# Shaping a minibinder against a LuxR-type regulator

The target is a LuxR C-terminal-related transcriptional regulator from Henriciella, and the sequence used here may be just one domain of it.

Target sequence: MIKQNDAGVLACENRSRLGRFQFLPSRTLSAGDFGLSAREAETLTFILQEIPLRDIAARMGVSMHTVDTFKRRLFEKLGVSTLAGAAAVAAAHLCGVTLQPAEEAEAA

The binder is a helical miniprotein of 82 residues.

Starting design: QLNGNFGLLSPKDVRKIRRALQRMRRAGRHSEREYERIAMSILSRAKTPRLKELAKALVILMARGNFEGMDDILDEMERELQ

This is the structural model for those sequences.
């Protein structure tokens, strides 16, 4: 069960910065992103929250075998082979990347 | 910057990036500036939609220090460039 917040952007809530690059939440994960089914997208949402796979199964009301099937399918659709890779590709999709403006834009 | 040949990534470039990241991991010391420089290079040189997506994913992993996921993304970039 996911705790709701007012923003509704929990799936991409974490800001990431690397120097002047900022990764800001821009959308939530939905069915159809990357060609994912609704259950695959739900599984990926939990993976983004670093919830262990067995706890994902409990939360979704399905067997571990079923979650593993969802995981394999979403990995294939994302083009990755690890949980960390899946999380990164999903985050890249869900977050806008911006280059923080140089001093020029803030000259005033 | 003024060199005229850097619009495109190649498998060789991906290999150089991998080695640079591995050196930074082994040293246990790295600056955000070094990661930013690598990020600027790959984001500007990734020209296809798929490569742009992978470049963003790599930069996010660099920001989080996740080297296992970096190999996953770098492998996929090499496959895309073949």
């Amino acid at each position: 069960m996911i705790k709701q917040n007012d923003a509704g952007v929990l799936a991409c809530e974490n800001r990431s910065r690397l120097g002047r690059f900022q990764f800001l939440p821009s959308r939530t994960l939905s069915a159809g992103d990357f060609g994912l089914s609704a259950r695959e997208a739900e599984t990926l949402t939990f993976i983004l929250q670093e919830i262990p796979l067995r706890d994902i199964a409990a939360r979704m009301g399905v067997s571990m075998h079923t979650v593993d099937t969802f995981k394999r399918r979403l990995f294939e659709k994302l083009g990755v082979s690890t949980l960390a890779g899946a999380a990164a590709v999903a985050a890249a999709h869900l977050c806008g990347v911006t280059l923080q403006p140089a001093e020029e834009a803030e000259a005033a | 910057q003024l060199n005229g040949n850097f619009g495109l990534l190649s498998p060789k470039d991906v290999r150089k990036i991998r080695r640079a990241l591995q050196r930074m991991r082994r040293a246990g010391r790295h600056s955000e500036r070094e990661y930013e420089r690598i990020a600027m290079s790959i984001l500007s040189r990734a020209k296809t939609p798929r490569l742009k997506e992978l470049a963003k994913a790599l930069v996010i992993l660099m920001a989080r220090g996740n080297f296992e996921g970096m190999d996953d993304i770098l492998d996929e970039m090499e496959r895309e460039l073949q």

The site on the target combines a largely nonpolar helical surface (A84 to H93), strand residues including F21, F23 and V97, and loops at S16 to R20 and G79 to T82. All structures and outcomes here come from computational prediction, with no binding measured. Each trial modifies the best design so far, called the current lead, and is compared with it.

## Binder helix 1

Trial 1 makes the replacement P11I. The starting design has no reliably predicted placement on the target, so P11 has no contacts to describe. The replacement is expected to help, and this design becomes the current lead. I11 makes no consistent contact with the target, so any benefit is probably indirect, perhaps through the shape of helix 1.

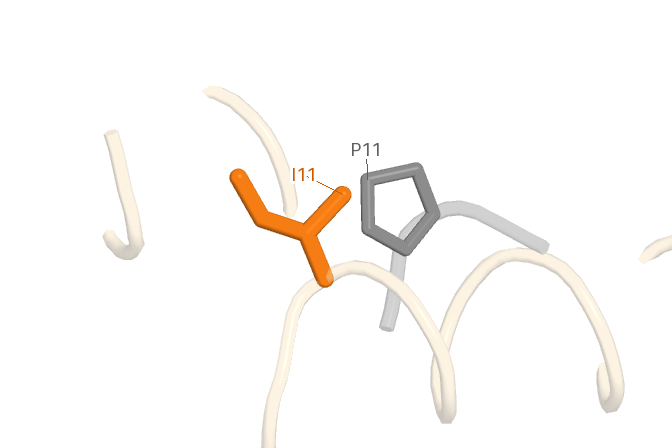
P11I, with no target residue near enough to draw; close-ups show old side chains in gray, new ones in orange and target residues in blue. These views use one predicted model apiece and draw its polar contacts as dashes; the text goes by what most predictions agree on, which may be fewer bonds.

## Binder helix 3 and the adjoining loop

Trial 2 combines R50L and I60V. Binder R50 hydrogen-bonds to the backbone of target L78, while I60 rests against target M1, F23, A91 and A92. The pair is computed to be strongly unfavorable, and the model can no longer place the binder with confidence. Leucine cannot supply arginine's hydrogen bond, and valine fills less space than isoleucine. Either could be responsible.

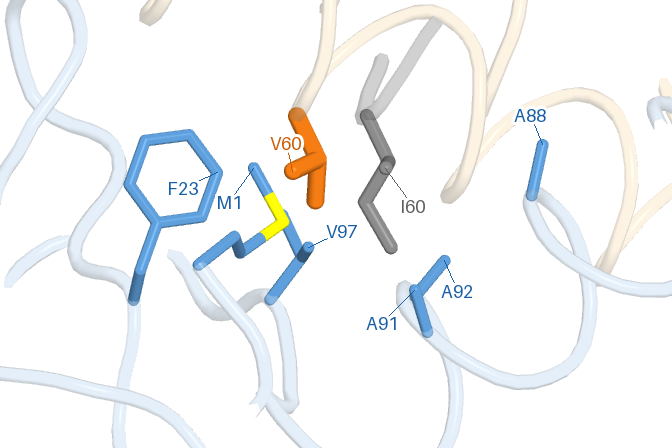
I60V near target M1, F23, A88, A91, A92 and V97.

Trial 3 tests E68Q, at a loop residue that touches target T82. This is expected to hurt badly, and no dependable binding arrangement remains. Glutamine keeps roughly the same shape while dropping the charge, and the contact with T82 does not explain so large an effect.

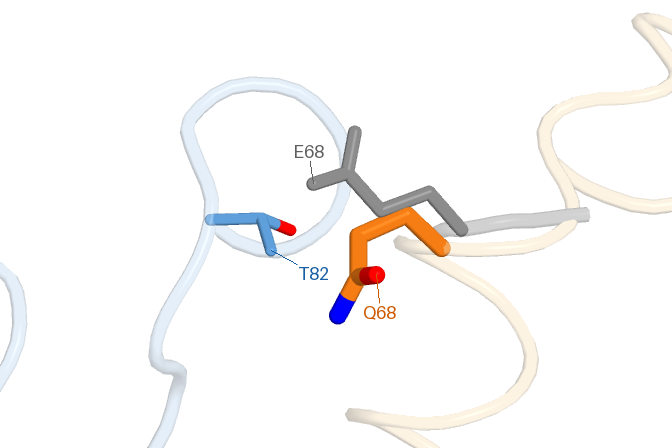
E68Q beside target T82, with the variant overlaid on the earlier design's pose.

Trial 4 returns to the binder's contact with target M1, F23, A91 and A92 with I60F. The result is computed to be highly unfavorable, leaving the binder's position uncertain. Phenylalanine is also hydrophobic, but its broad, rigid ring probably fits poorly into a space that suits isoleucine.

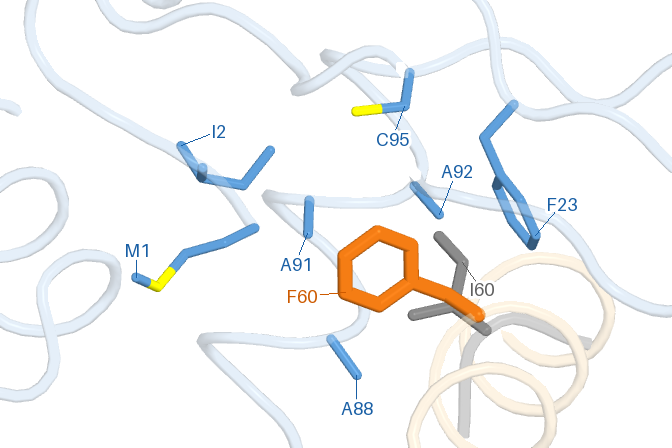
I60F among target M1, I2, F23, A88, A91, A92 and C95.

In trial 5, R64A replaces an arginine that forms a salt bridge with target E50. It is expected to hurt greatly, and the predicted docking becomes unreliable. Alanine has neither the reach nor the charge for that pairing, which may help hold this lead in place.

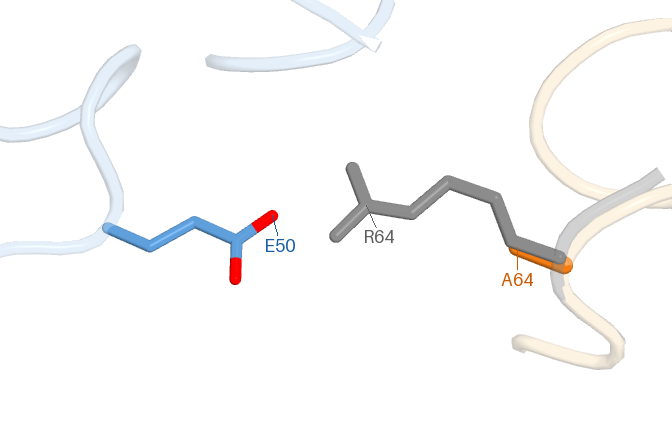
R64A and target E50, with the variant overlaid on the earlier design's pose.

## Binder helix 2 and the target's R20

Trial 6 brings together E36A, I60V and E76Q. Binder E36 lies against target R20 and F21, forming a salt bridge with R20 and a hydrogen bond to its backbone. I60 sits on the patch around target A91, and E76 touches target G79. The combination is computed to be very unfavorable, with no trustworthy placement. Losing E36's polar interactions is a plausible cause, though the three effects cannot be separated.

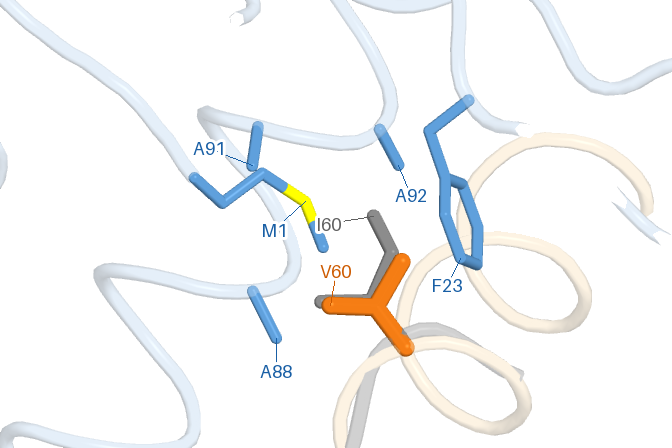
I60V near target M1, F23, A88, A91 and A92, with the variant overlaid on the earlier design's pose.

Trial 7 changes that contact with target R20 and F21 on its own, through E36L. The replacement is expected to hurt severely, and the binder has no well-defined position. Leucine could cover a nonpolar surface, but it can neither pair with arginine nor accept a backbone hydrogen bond. Those polar roles appear to be what matters here.

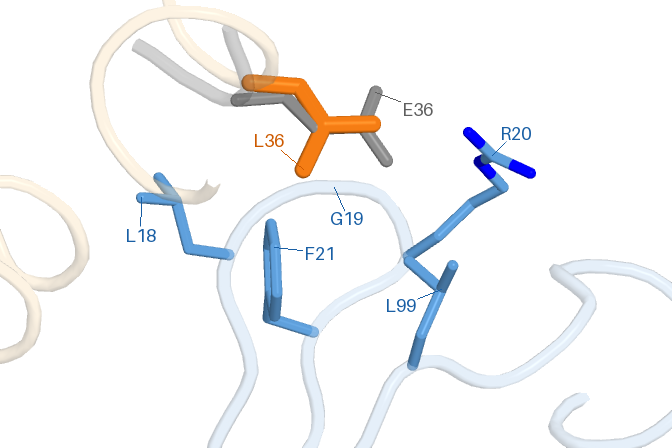
E36L near target L18 to F21 and L99, with the variant overlaid on the earlier design's pose.

## Binder helix 3 across the target's helix and strands

Trial 8 introduces K56Y. Binder K56 lies along target A92 and V97 and hydrogen-bonds to the backbones of A92 and C95. The change is computed to be strongly unfavorable, and confidence in the docking is lost. Lysine's flexible chain can cross a nonpolar surface and deliver its amino group to backbone carbonyls, a geometry that tyrosine probably cannot reproduce.

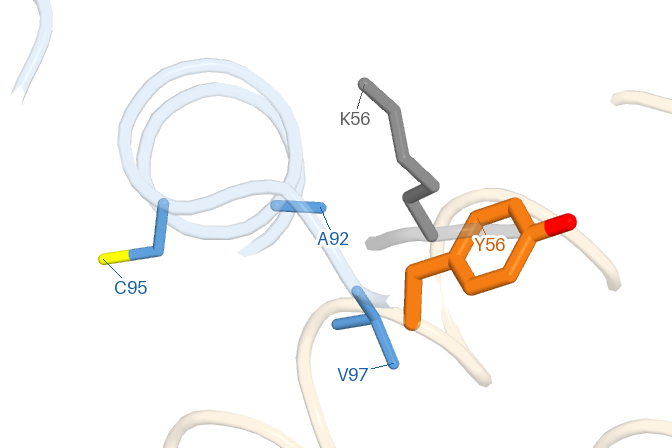
K56Y beside target A92, C95 and V97.

Trial 9 pairs E53L with L61V. Binder E53 only grazes target V89, A92 and H93, whereas L61 sits against target A84 and A88. Together they are expected to help greatly, and both are carried forward.

L53 now nestles against target F34, V89, A92 and H93, while V61 only brushes A84 and A88. Binder R50 also gains a hydrogen bond to the backbone of target G79. Exchanging a charge for leucine on a mostly nonpolar patch is the likeliest explanation, but the smaller V61 might also let the helix settle. Neither replacement is tested alone.

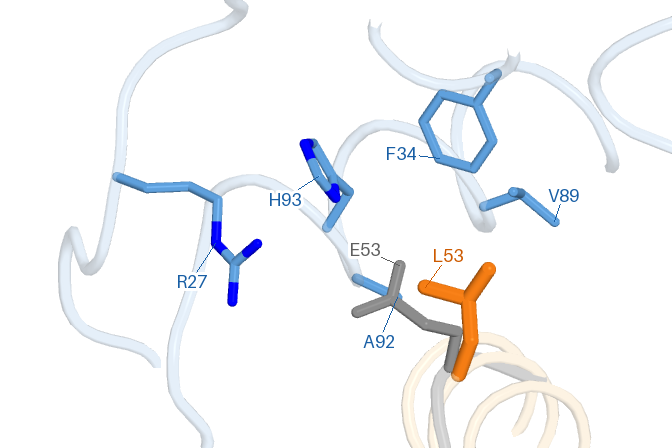
E53L among target R27, F34, V89, A92 and H93.

Trial 10 applies V59P to a residue resting on target F23. It is computed to be very unfavorable, and the model finds no convincing placement. Proline lacks the backbone NH that helical hydrogen bonding needs, so it may distort helix 3.

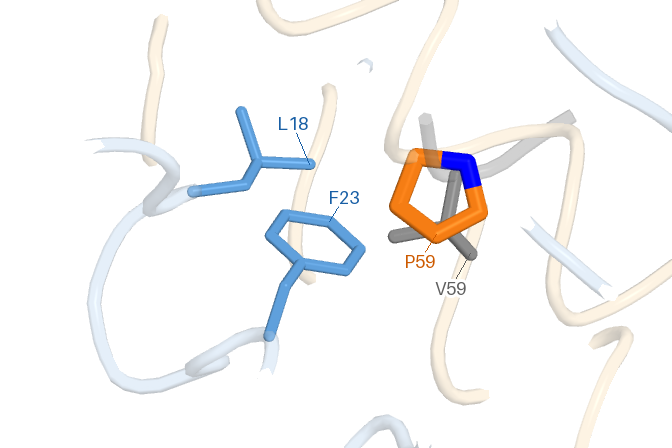
V59P near target L18 and F23, with the variant overlaid on the earlier design's pose.

## Around the target's L18 to F23

Trial 11 makes E32P in helix 2, where the glutamate touches target G19 and hydrogen-bonds to its backbone. This is expected to hurt. P32 keeps no consistent target contact, suggesting that the lost interaction with G19 is useful, although proline may also alter the helix.

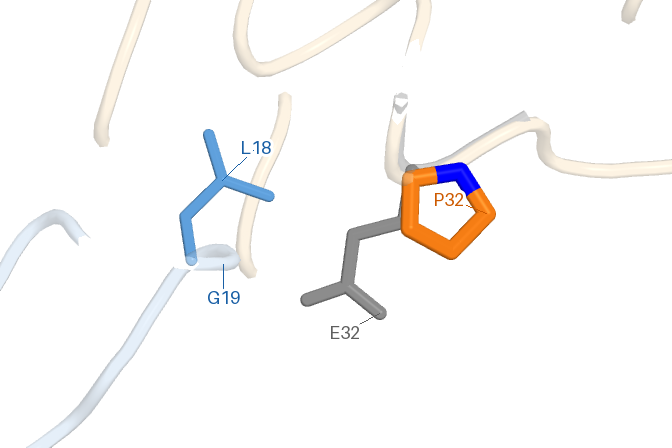
E32P beside target L18 and G19.

Trial 12 combines A39P, V59P and A63T, at binder positions touching target F21, F23 and L18, respectively. The set is computed to be strongly unfavorable. Those contacts all persist, and T63 also reaches F23, so the contacts do not explain the result. Strain from prolines in two helices is a reasonable guess.

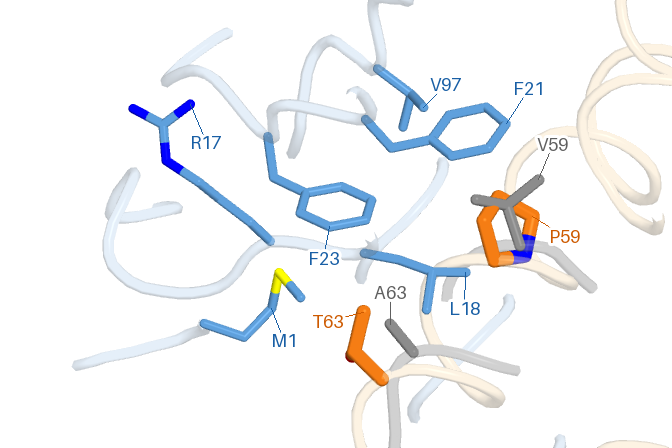
A63T and V59P near target M1, R17, L18, F21, F23 and V97.

Trial 13 makes Y35L, G65R and E76Q. Binder Y35 leans on target L18, G65 is a loop residue with no lasting target contact, and E76 touches target G79. The combination is expected to help, and all three enter the current lead.

L35 and Q76 keep the same partners, and R65 still has none. Binder E36 gains contact with target G19, while I60 loses M1, A63 loses L18 and E68 loses T82. These shifts offer no clear explanation, and no single replacement can take the credit. E76Q also appears in trial 6, a reminder that a group's outcome says little about each member.

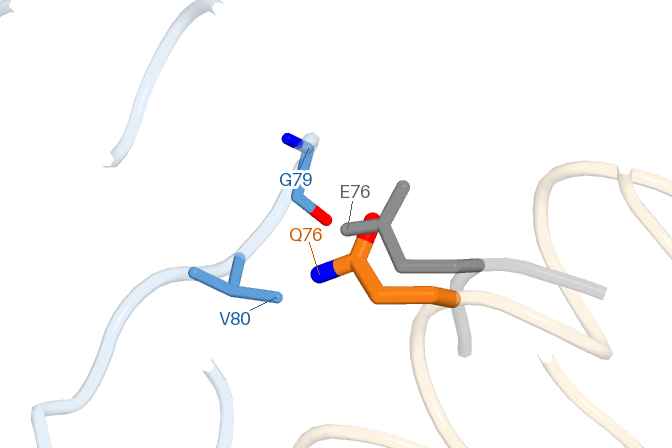
E76Q beside target G79 and V80.

Trial 14 tests L43R, at a helix 2 residue lying against target F21. It is computed to be about neutral, so the current lead keeps L43. R43 retains F21, reaches target V97 and hydrogen-bonds to its backbone. Binder V59 gains F21 and A63 regains L18, while E36 loses G19. Arginine's long stem can apparently stand in for leucine, but the cost of drawing a charged group out of water may offset the new bond.

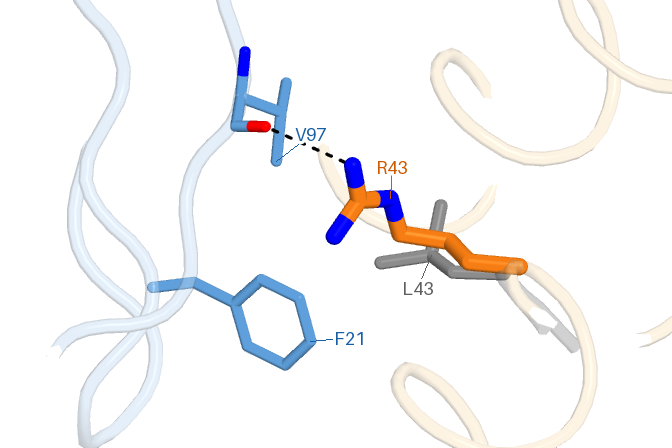
L43R beside target F21 and V97.

## The target's L78 to T82 and neighboring contacts

Trial 15 combines E36P, R50Y and A57L. Binder E36 holds target R20 by a salt bridge and a backbone hydrogen bond, and touches G19 and F21. R50 bonds to the backbones of target L78 and G79, and A57 fits against target A88 and V89. These changes are expected to hurt badly, and no reliable arrangement survives. Proline removes the acidic group, tyrosine is a poor mimic of arginine, and leucine may crowd a tight spot. Any of them could contribute.

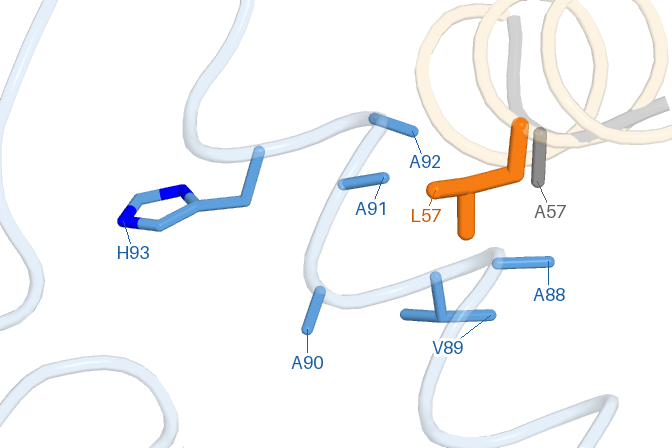
A57L near target A88 to H93, with the variant overlaid on the earlier design's pose.

Trial 16 makes R50V, D72V and Q76S. Binder R50 bonds to the backbones of target L78 and G79, and Q76 touches G79. D72 sits against target V80, S81, T82 and G85, hydrogen-bonding to both the backbones and side chains of S81 and T82. The outcome is computed to be highly unfavorable.

V50 has no stable contact, and V72 touches T82 and G85 without hydrogen bonds. S76 gains a bond to the backbone of G79, but this apparently cannot make up for the polar interactions lost around the loop.

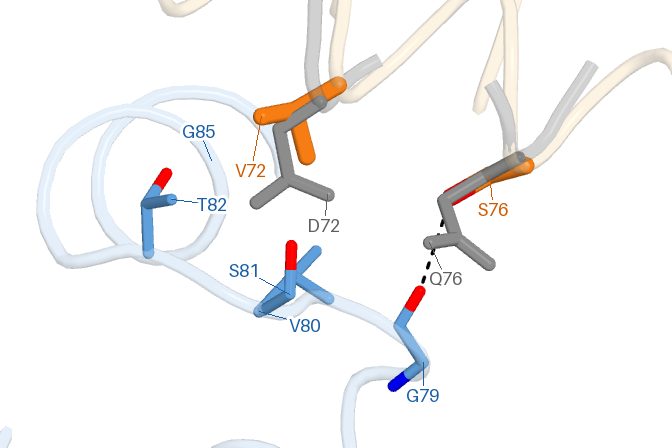
D72V and Q76S near target G79, V80, S81, T82 and G85.

## The complex as a whole

The best design overall is the one from trial 13, carrying P11I, Y35L, E53L, L61V, G65R and E76Q. It is computed to be far more favorable than the start, and its interface is predicted with confidence.

Final design: QLNGNFGLLSIKDVRKIRRALQRMRRAGRHSERELERIAMSILSRAKTPRLKLLAKALVIVMARRNFEGMDDILDQMERELQ

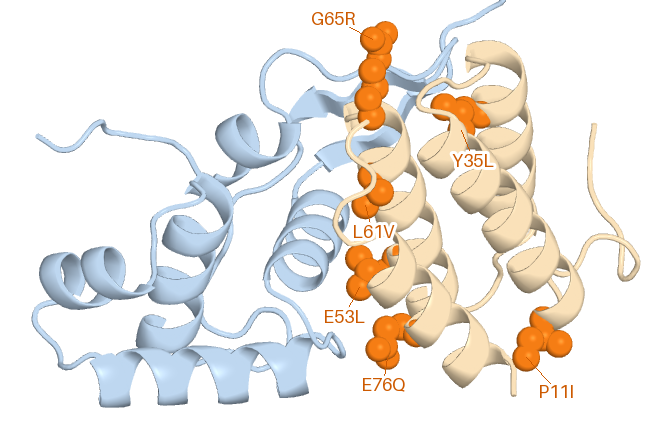
The whole final complex, with the target in pale blue, the binder in pale orange and side chains that differ from the start as orange spheres.

## What this target wants from a binder

The predictions favor a nonpolar center on binder helix 3: leucine at 53 against target F34, V89, A92 and H93, alanine at 57 over A88 and V89, and valine at 59 and isoleucine at 60 beside F23. Binder A39, M40 and L43 cover target F21, L35 and M62 meet L18, and I73 meets A88. Position 43 also tolerates arginine.

Around that center, they favor polar side chains that reach the target's backbone. Binder E32 serves G19, E36 serves R20 and adds a salt bridge, and K56 serves A92 and C95. R50 at L78 and G79, and D72 at S81 and T82, look valuable too, though they are only changed in groups.

The predictions argue against prolines in helices 2 and 3, aromatic rings at 56 or 60, and nonpolar substitutes for these polar anchors. Binder R64 and E68 also deserve caution: changing either is expected to hurt an earlier lead badly, even though neither holds a steady contact in the final interface.